# Mutating a nanobody against a LexA DNA-binding domain

The surface covered by this nanobody lies mostly toward the C-terminal end of its target, a LexA DNA binding domain-containing protein from Alicyclobacillus. It takes in the end of a helix, short strands and the loop that follows.

Target sequence: MANTLMYEAVAAKLRELYDTHQRPIGPTEIGLALGFDYQQASSRTSPMLKRLVAEGSAKRTPNGKYVPVQESEVTS

Starting nanobody: QVQLVESGGGLVQAGDSLRLACAASGITGDLNEMGWFRQAPGKEREYIARIIWESGSTYYADSVKGRYTISRDNAKNTAYLQMNSLKPEDTANYYCAAKVITLVGGRYIRSTYWGQGTQVTVSS

This is the structural model for those sequences.
Amino acid sequence: MANTLMYEAVAAKLRELYDTHQRPIGPTEIGLALGFDYQQASSRTSPMLKRLVAEGSAKRTPNGKYVPVQESEVTS
Amino acid sequence: QVQLVESGGGLVQAGDSLRLACAASGITGDLNEMGWFRQAPGKEREYIARIIWESGSTYYADSVKGRYTISRDNAKNTAYLQMNSLKPEDTANYYCAAKVITLVGGRYIRSTYWGQGTQVTVSS
């Protein structure tokens, strides 16, 4: 349950920051926006970001930042 | 145009096994996952199983865990559902779904495609 809430929070924050800044977003930036301090921001968010990538909900750039994958309407 | 074609359905007796296949064609992006759903008359569509295409990781609904196995053949863009120890309550239309990620205008878009379904009927 707690991991599900954290997973969803990281996913939503990635989308929000991406929409705002129109650039790939790093784990530290996401963590700070979720309220983690600087020392913990990346370590708290990176596991969820890796999971997002594994499930196809995000793409990872070569420099370790993330871009959300946008869900489309169902196509036939 | 992405098309999903299910096959392998039929009429069987309780305790029997069936193997369903779903062949995907016309994919122009990255196949992300494939899965199976079912719908019995008068009921909502029920998730059954899914497989993450690149990793091969599998996931199952509790209702079928231990009796069904999802697998894939990467070269054929085909997913399989092995159904064992079938019960009359497994009677349903079985639908294949696939999620495909494409790059459109610089953005990654994940789209879901559905097959037409294949009927499985299990008599007692």

Numbering is sequential along each chain, with no antibody scheme applied. At the start, the binder's CDR3 makes most of the contacts. Ile101 and Tyr108 rest against target Lys59 and Val69, while Tyr108 and Arg110 pair their backbones with the target loop at Gln70 and Ser72. Arg110 also forms a salt bridge with target Glu71, as does Asp30 of CDR1 with target Lys59.

All structures and effects on binding here are computed, not measured. Each step mutates the incumbent, the best binder so far.

## Step 1: Asn32His/Arg107Lys/Tyr108Phe

Predicted affinity for the Asn32His/Arg107Lys/Tyr108Phe variant goes down. In the incumbent, Asn32 grazes target Glu55 and Gly56, Arg107 leans on target Tyr18, and Tyr108 covers target Lys59 and Val69. Although the CDR3 mutations are conservative, the variant cannot be placed reliably, so the cause remains open.

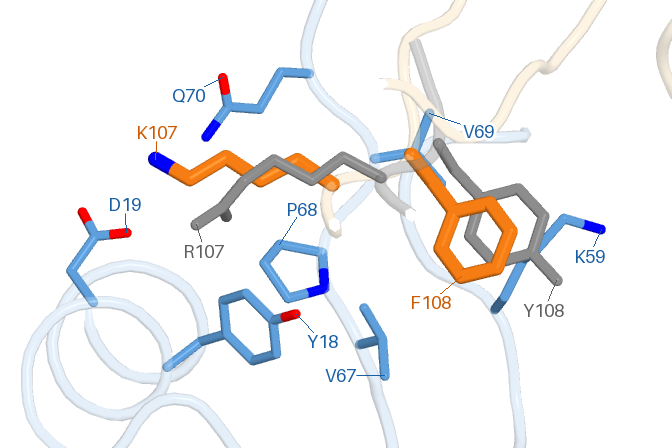
Tyr108Phe and Arg107Lys near target Tyr18, Lys59 and Val69, with old side chains gray, new ones orange and target residues blue. Each close-up shows one of several predicted models, with close polar atoms joined by dashes; the text counts only contacts that most of the models share.

## Step 2: Thr112Phe/Tyr113Leu

In this model, Thr112Phe/Tyr113Leu appears to leave the binder worse at binding the target. The original CDR3 residues only brush the target's tail, Val74 to Ser76. The variant has no dependable pose, a result those faint contacts do not explain.

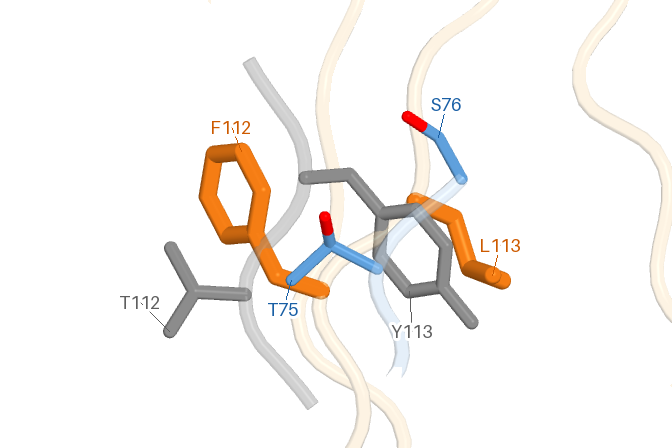
Thr112Phe and Tyr113Leu beside target Thr75 and Ser76.

## Step 3: Ser55Asp/Ser57Thr

If Ser55Asp/Ser57Thr is made, binding is likely to be better. Neither CDR2 position holds a lasting contact before or after, so the effect may be indirect. Elsewhere, the backbone of binder Gly106 gains a hydrogen bond to target Tyr18, while Ile101 and Arg110 lose contacts around target Gly56. Both mutations are kept.

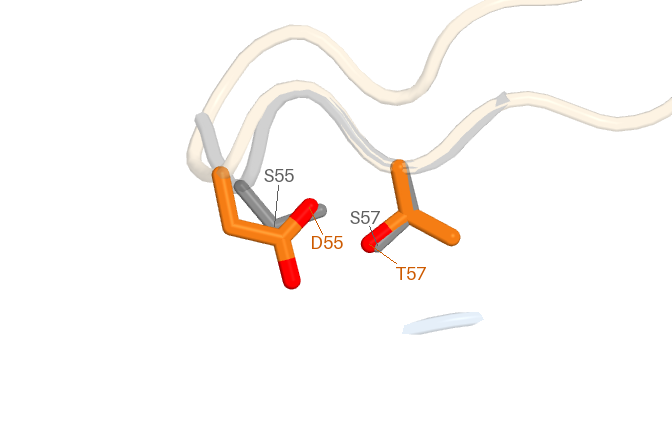
Ser55Asp and Ser57Thr, with the old binder laid onto the new pose and no target residue near enough to draw.

## Step 4: Ile52Leu/Val100Ile

Predicted affinity for the Ile52Leu/Val100Ile variant goes up. Ile52 in CDR2 only skims target Ala54, whereas leucine, which branches farther from the backbone, settles against target Ala54 and Glu55. Position 100 in CDR3 stays clear of the target.

Binder Arg50 now forms a salt bridge with target Glu55, and Asn32 hydrogen-bonds to the backbone of target Ala54. A closer fit at this helix end plausibly outweighs the lost Gly106 bond and the approach of binder Glu33 to the like-charged target Glu55. This variant becomes the incumbent.

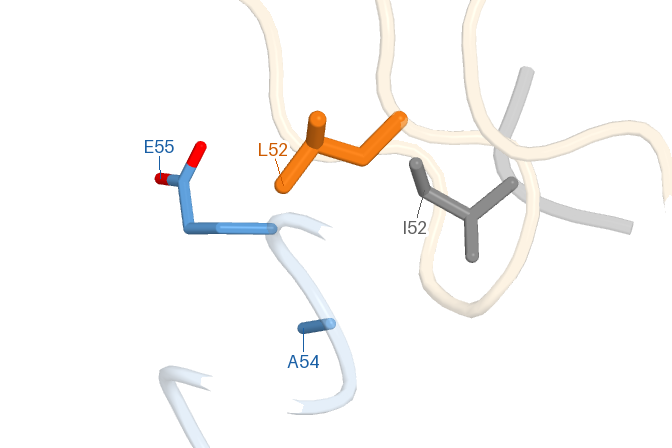
Ile52Leu beside target Ala54 and Glu55.

## Step 5: Trp53Thr/Asp55Ser/Arg110Lys

In this model, Trp53Thr/Asp55Ser/Arg110Lys appears to weaken binding. Position 53 makes no regular contact either way, and position 55 loses only a glancing touch on target Ala54. Lys110 preserves arginine's backbone pairing and its salt bridge with target Glu71, so the contacts offer no clear explanation.

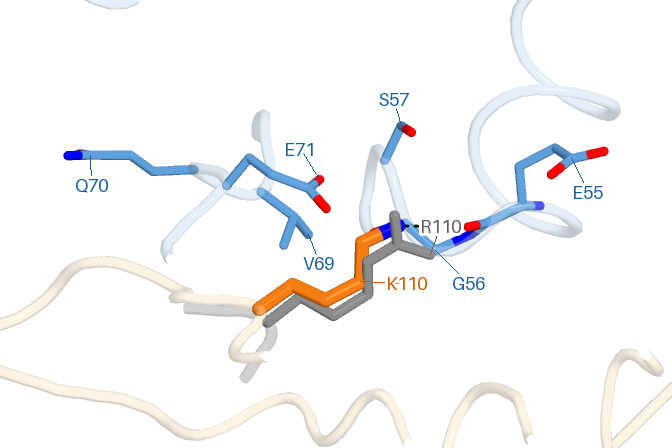
Arg110Lys among target Glu55, Gly56, Gln70 and Glu71.

## Step 6: Asn32Ser/Tyr113His

With Asn32Ser/Tyr113His, binding is likely to be comparable. The shorter serine gives up the hydrogen bond to target Ala54, and Leu52 also loses hold of that residue. Possibly in compensation, His113 hydrogen-bonds to target Ser76, which tyrosine simply lay against, and binder Asp55 gains a salt bridge with target Arg51. The incumbent stays.

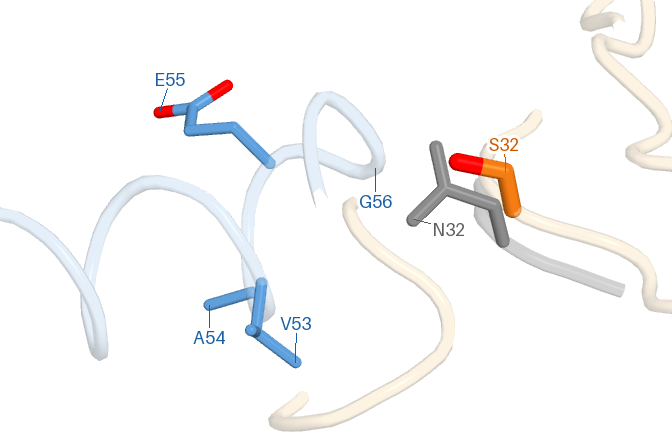
Asn32Ser near target Ala54, Glu55 and Gly56.

## Step 7: Val104Ile/Arg107Gly

Predicted affinity for the Val104Ile/Arg107Gly variant stays about the same. Position 104 in CDR3 remains away from the target. Glycine removes Arg107's contact with target Tyr18 and its salt bridge with target Asp19, suggesting that these are dispensable, although a new bridge from binder Asp55 to target Arg51 may mask a cost. Neither mutation is kept.

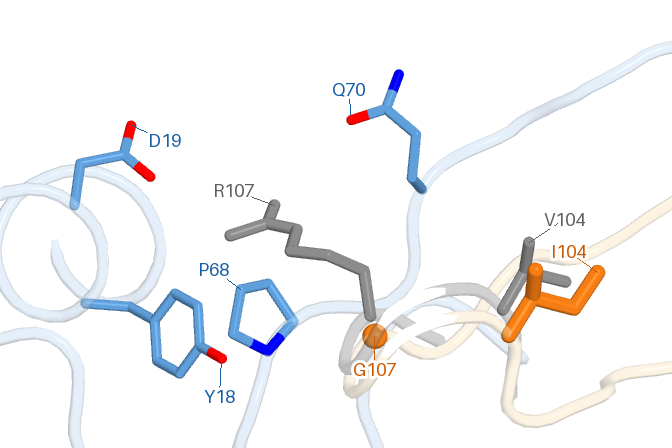
Arg107Gly and Val104Ile, shown with target Tyr18, Asp19 and Gln70.

## Step 8: Asp30Ser/Leu52Arg/Tyr108Glu

In this model, Asp30Ser/Leu52Arg/Tyr108Glu appears to leave the binder far worse at binding, with no trustworthy pose. Serine lacks the charge that Asp30 offers target Lys59. Charged side chains also replace Leu52 at target Ala54 and Tyr108 over target Val67 and Val69. Burying charge against nonpolar groups is costly, but any of these mutations could be responsible.

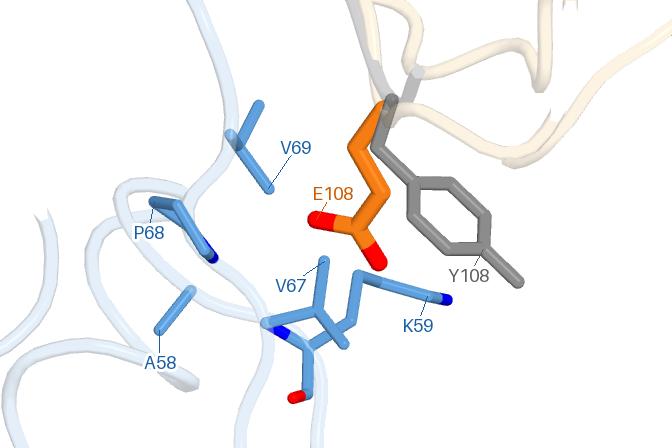
Tyr108Glu near target Lys59, Val67 and Val69, with the variant laid onto the earlier design's pose.

## Step 9: Tyr108Leu/Tyr113His

If Tyr108Leu/Tyr113His is made, binding is likely to be poorer. Leu108 reaches the same target residues as tyrosine, but His113 loses target Ser76 and Arg110 slips off target Gly56. Since Tyr113His was tolerated in step 6, suspicion falls on leucine, which may cover the target's valines less fully than tyrosine does.

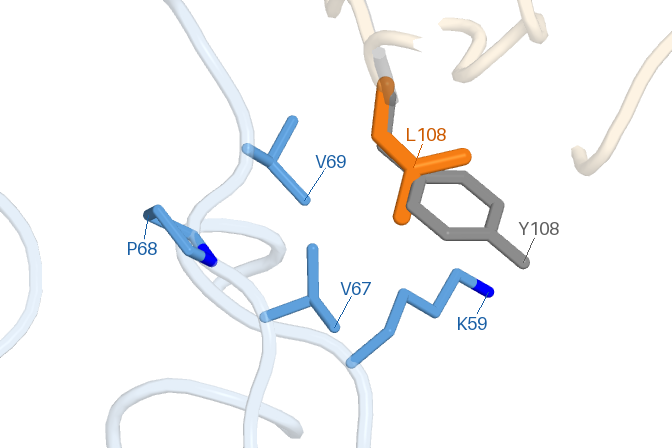
Tyr108Leu beside target Lys59, Val67 and Val69.

## Step 10: Arg50Glu/Ile101Tyr/Ile109Tyr

Predicted affinity for the Arg50Glu/Ile101Tyr/Ile109Tyr variant falls sharply, and its placement is uncertain. Arg50Glu turns the salt-bridge partner of target Glu55 into a like charge. Bulky rings replace Ile101, which fits against target Gly56, Lys59 and Val69, and Ile109, beside target Gln70. Repulsion and crowding are both plausible causes.

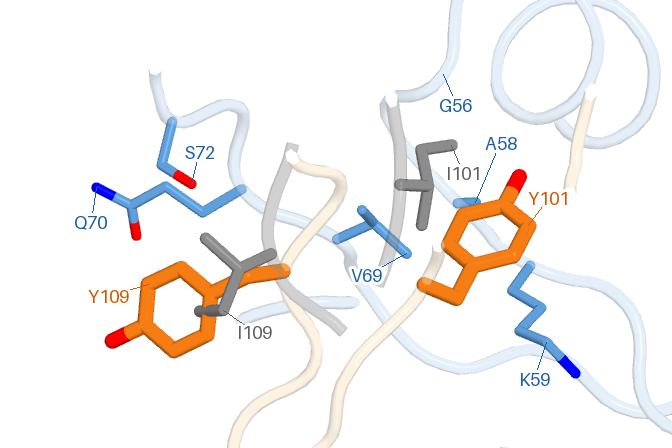
Ile101Tyr and Ile109Tyr near target Gly56, Lys59, Val69 and Gln70.

## Step 11: Leu52Gly/Arg107Tyr/Ile109Val

In this model, Leu52Gly/Arg107Tyr/Ile109Val appears to weaken binding greatly. Gly52 leaves the helix end uncovered, and the bonds from Asn32 to target Ala54 and Arg50 to target Glu55 disappear. Val109 shifts from target Gln70 to Ser72. Tyr107 retains target Tyr18 and hydrogen-bonds to target Asp19 and Gln22, but these contacts apparently cannot offset the losses.

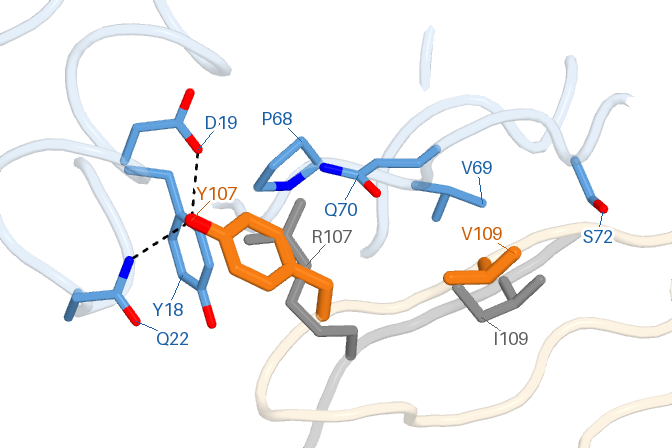
Arg107Tyr and Ile109Val near target Tyr18, Asp19, Gln22, Gln70 and Ser72.

## Step 12: Arg110Leu/Tyr113Asn

With Arg110Leu/Tyr113Asn, binding is likely to be poorer. Leu110 keeps the backbone pairing, but its nonpolar side chain supplies neither the salt bridge to target Glu71 nor the hydrogen bond to the backbone of target Glu55. Binder Lys99 also loses its bridge to target Glu71, and Asn113 leaves target Ser76. The unpartnered glutamate probably contributes to the decline.

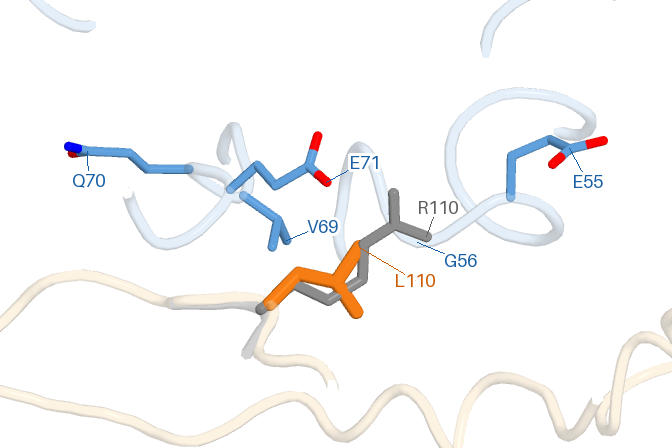
Arg110Leu among target Glu55, Gly56, Gln70 and Glu71.

## Step 13: Thr28Ser/Trp53Thr/Arg107Lys

Predicted affinity for the Thr28Ser/Trp53Thr/Arg107Lys variant rises. Positions 28 in CDR1 and 53 in CDR2 make no lasting contact, and Lys107 abandons target Tyr18 and Asp19 for a light touch on target Gln70.

The gain may arise elsewhere. Binder Tyr59 now meets target Glu55, binder Glu33 no longer crowds that same negative charge, and Thr112 rests on target Thr75, although Lys99 loses its bridge to target Glu71. All three mutations join the incumbent, with none individually credited.

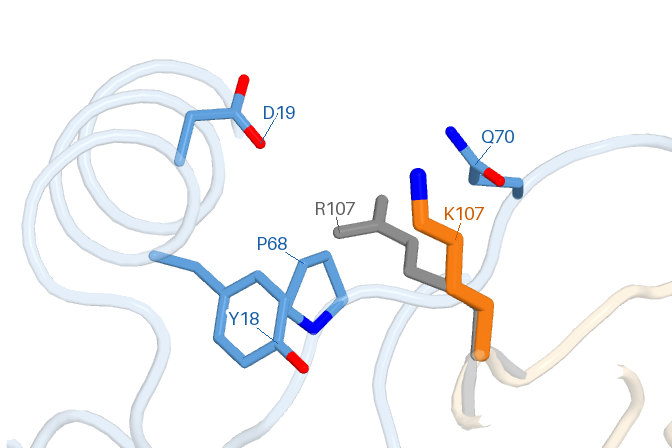
Arg107Lys near target Tyr18, Asp19 and Gln70.

## Step 14: Asn32Asp/Lys107Pro

In this model, Asn32Asp/Lys107Pro appears to leave the binder much worse at binding, and no reliable complex emerges. Unlike Asn32, aspartate cannot donate a side-chain hydrogen bond to the backbone of target Ala54, and it brings negative charge near target Glu55. Lys107 has little contact to lose, but proline may distort CDR3 just before its backbone pairing.

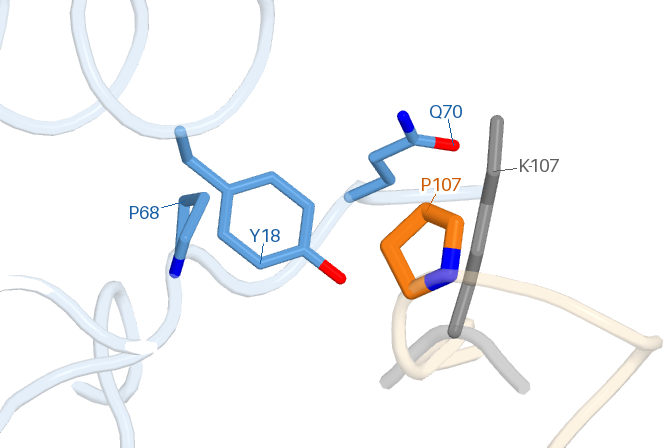
Lys107Pro near target Tyr18, Pro68 and Gln70.

## Step 15: Glu54Lys/Lys107Ile

If Glu54Lys/Lys107Ile is made, binding is likely to be weaker. Binder Lys54 keeps glutamate's contact with target Ala54 and adds target Val53, while Ile107, like lysine, only grazes target Gln70. However, Ile109 loses target Gln70 and Thr112 loses target Thr75, suggesting a looser CDR3.

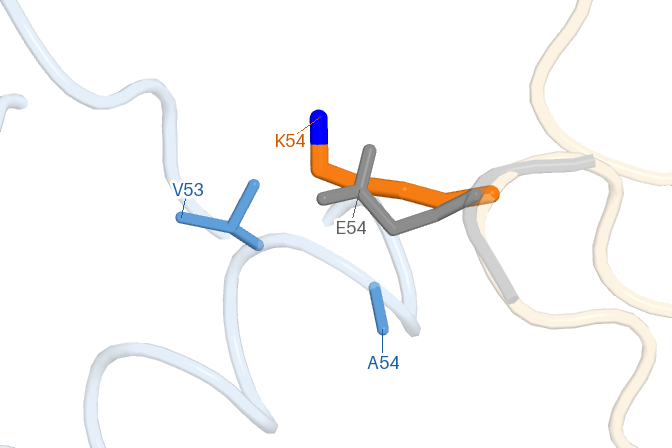
Glu54Lys beside target Val53 and Ala54.

## Step 16: Leu52Ile/Lys107Thr/Thr112Leu

Predicted affinity for the Leu52Ile/Lys107Thr/Thr112Leu variant drops steeply. Ile52 keeps target Ala54 but loses target Glu55, whose charge binder Glu33 approaches again. Thr107 still skims target Gln70, Ile109 loses that contact, and Leu112 moves from target Thr75 to Glu73. The result fits a preference for leucine at 52 without isolating it.

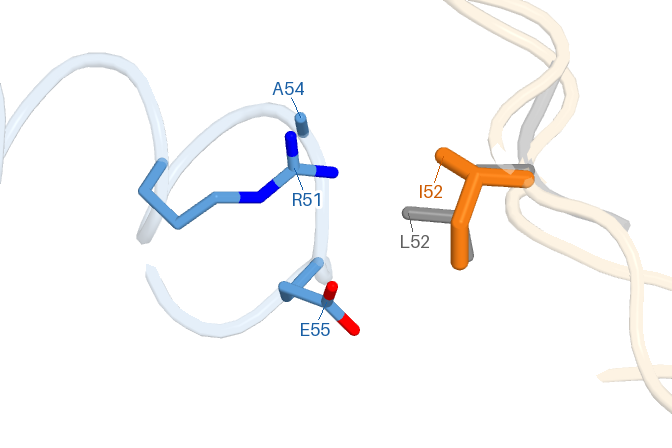
Leu52Ile near target Arg51, Ala54 and Glu55.

## The resulting design

The best design is the incumbent from step 13, carrying Thr28Ser/Ile52Leu/Trp53Thr/Ser55Asp/Ser57Thr/Val100Ile/Arg107Lys. It is predicted to bind far better than the starting nanobody, with moderate confidence in the interface.

Final sequence: QVQLVESGGGLVQAGDSLRLACAASGISGDLNEMGWFRQAPGKEREYIARILTEDGTTYYADSVKGRYTISRDNAKNTAYLQMNSLKPEDTANYYCAAKIITLVGGKYIRSTYWGQGTQVTVSS

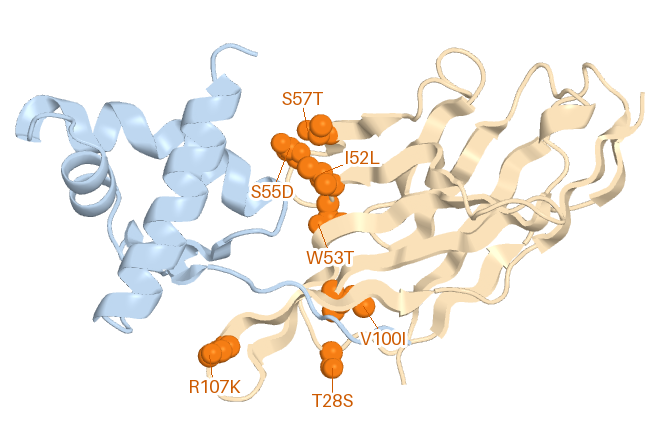
The whole final complex, with the target pale blue, the binder pale orange and side chains that differ from the start as orange spheres.

## What the target wants from a binder

The predictions favor a binder that covers both the helix end and the neighboring strands and loop, though joint mutations make each preference an inference. At target Ala54 and Glu55, they favor leucine at binder position 52, supported by a positive Arg50 and a hydrogen-bonding Tyr59. Acidic Asp55 and Asp30 complement target Arg51 and Lys59.

Over target Lys59, Val67 and Val69, they favor the aliphatic Ile101 and the broad ring of Tyr108. Along target Gln70 to Ser72, they favor backbone pairing through positions 108 and 110, isoleucine at 109, and arginine at 110 to meet target Glu71. Contact with target Tyr18 and Asp19 seems optional.

The predictions argue against replacing Leu52 or Tyr108, placing acidic residues at 32 or 50 near target Glu55, and stripping the charge from position 110. Tyrosines at 101 and 109, proline at 107 and large hydrophobic residues at 112 also appear only in variants predicted to bind less well.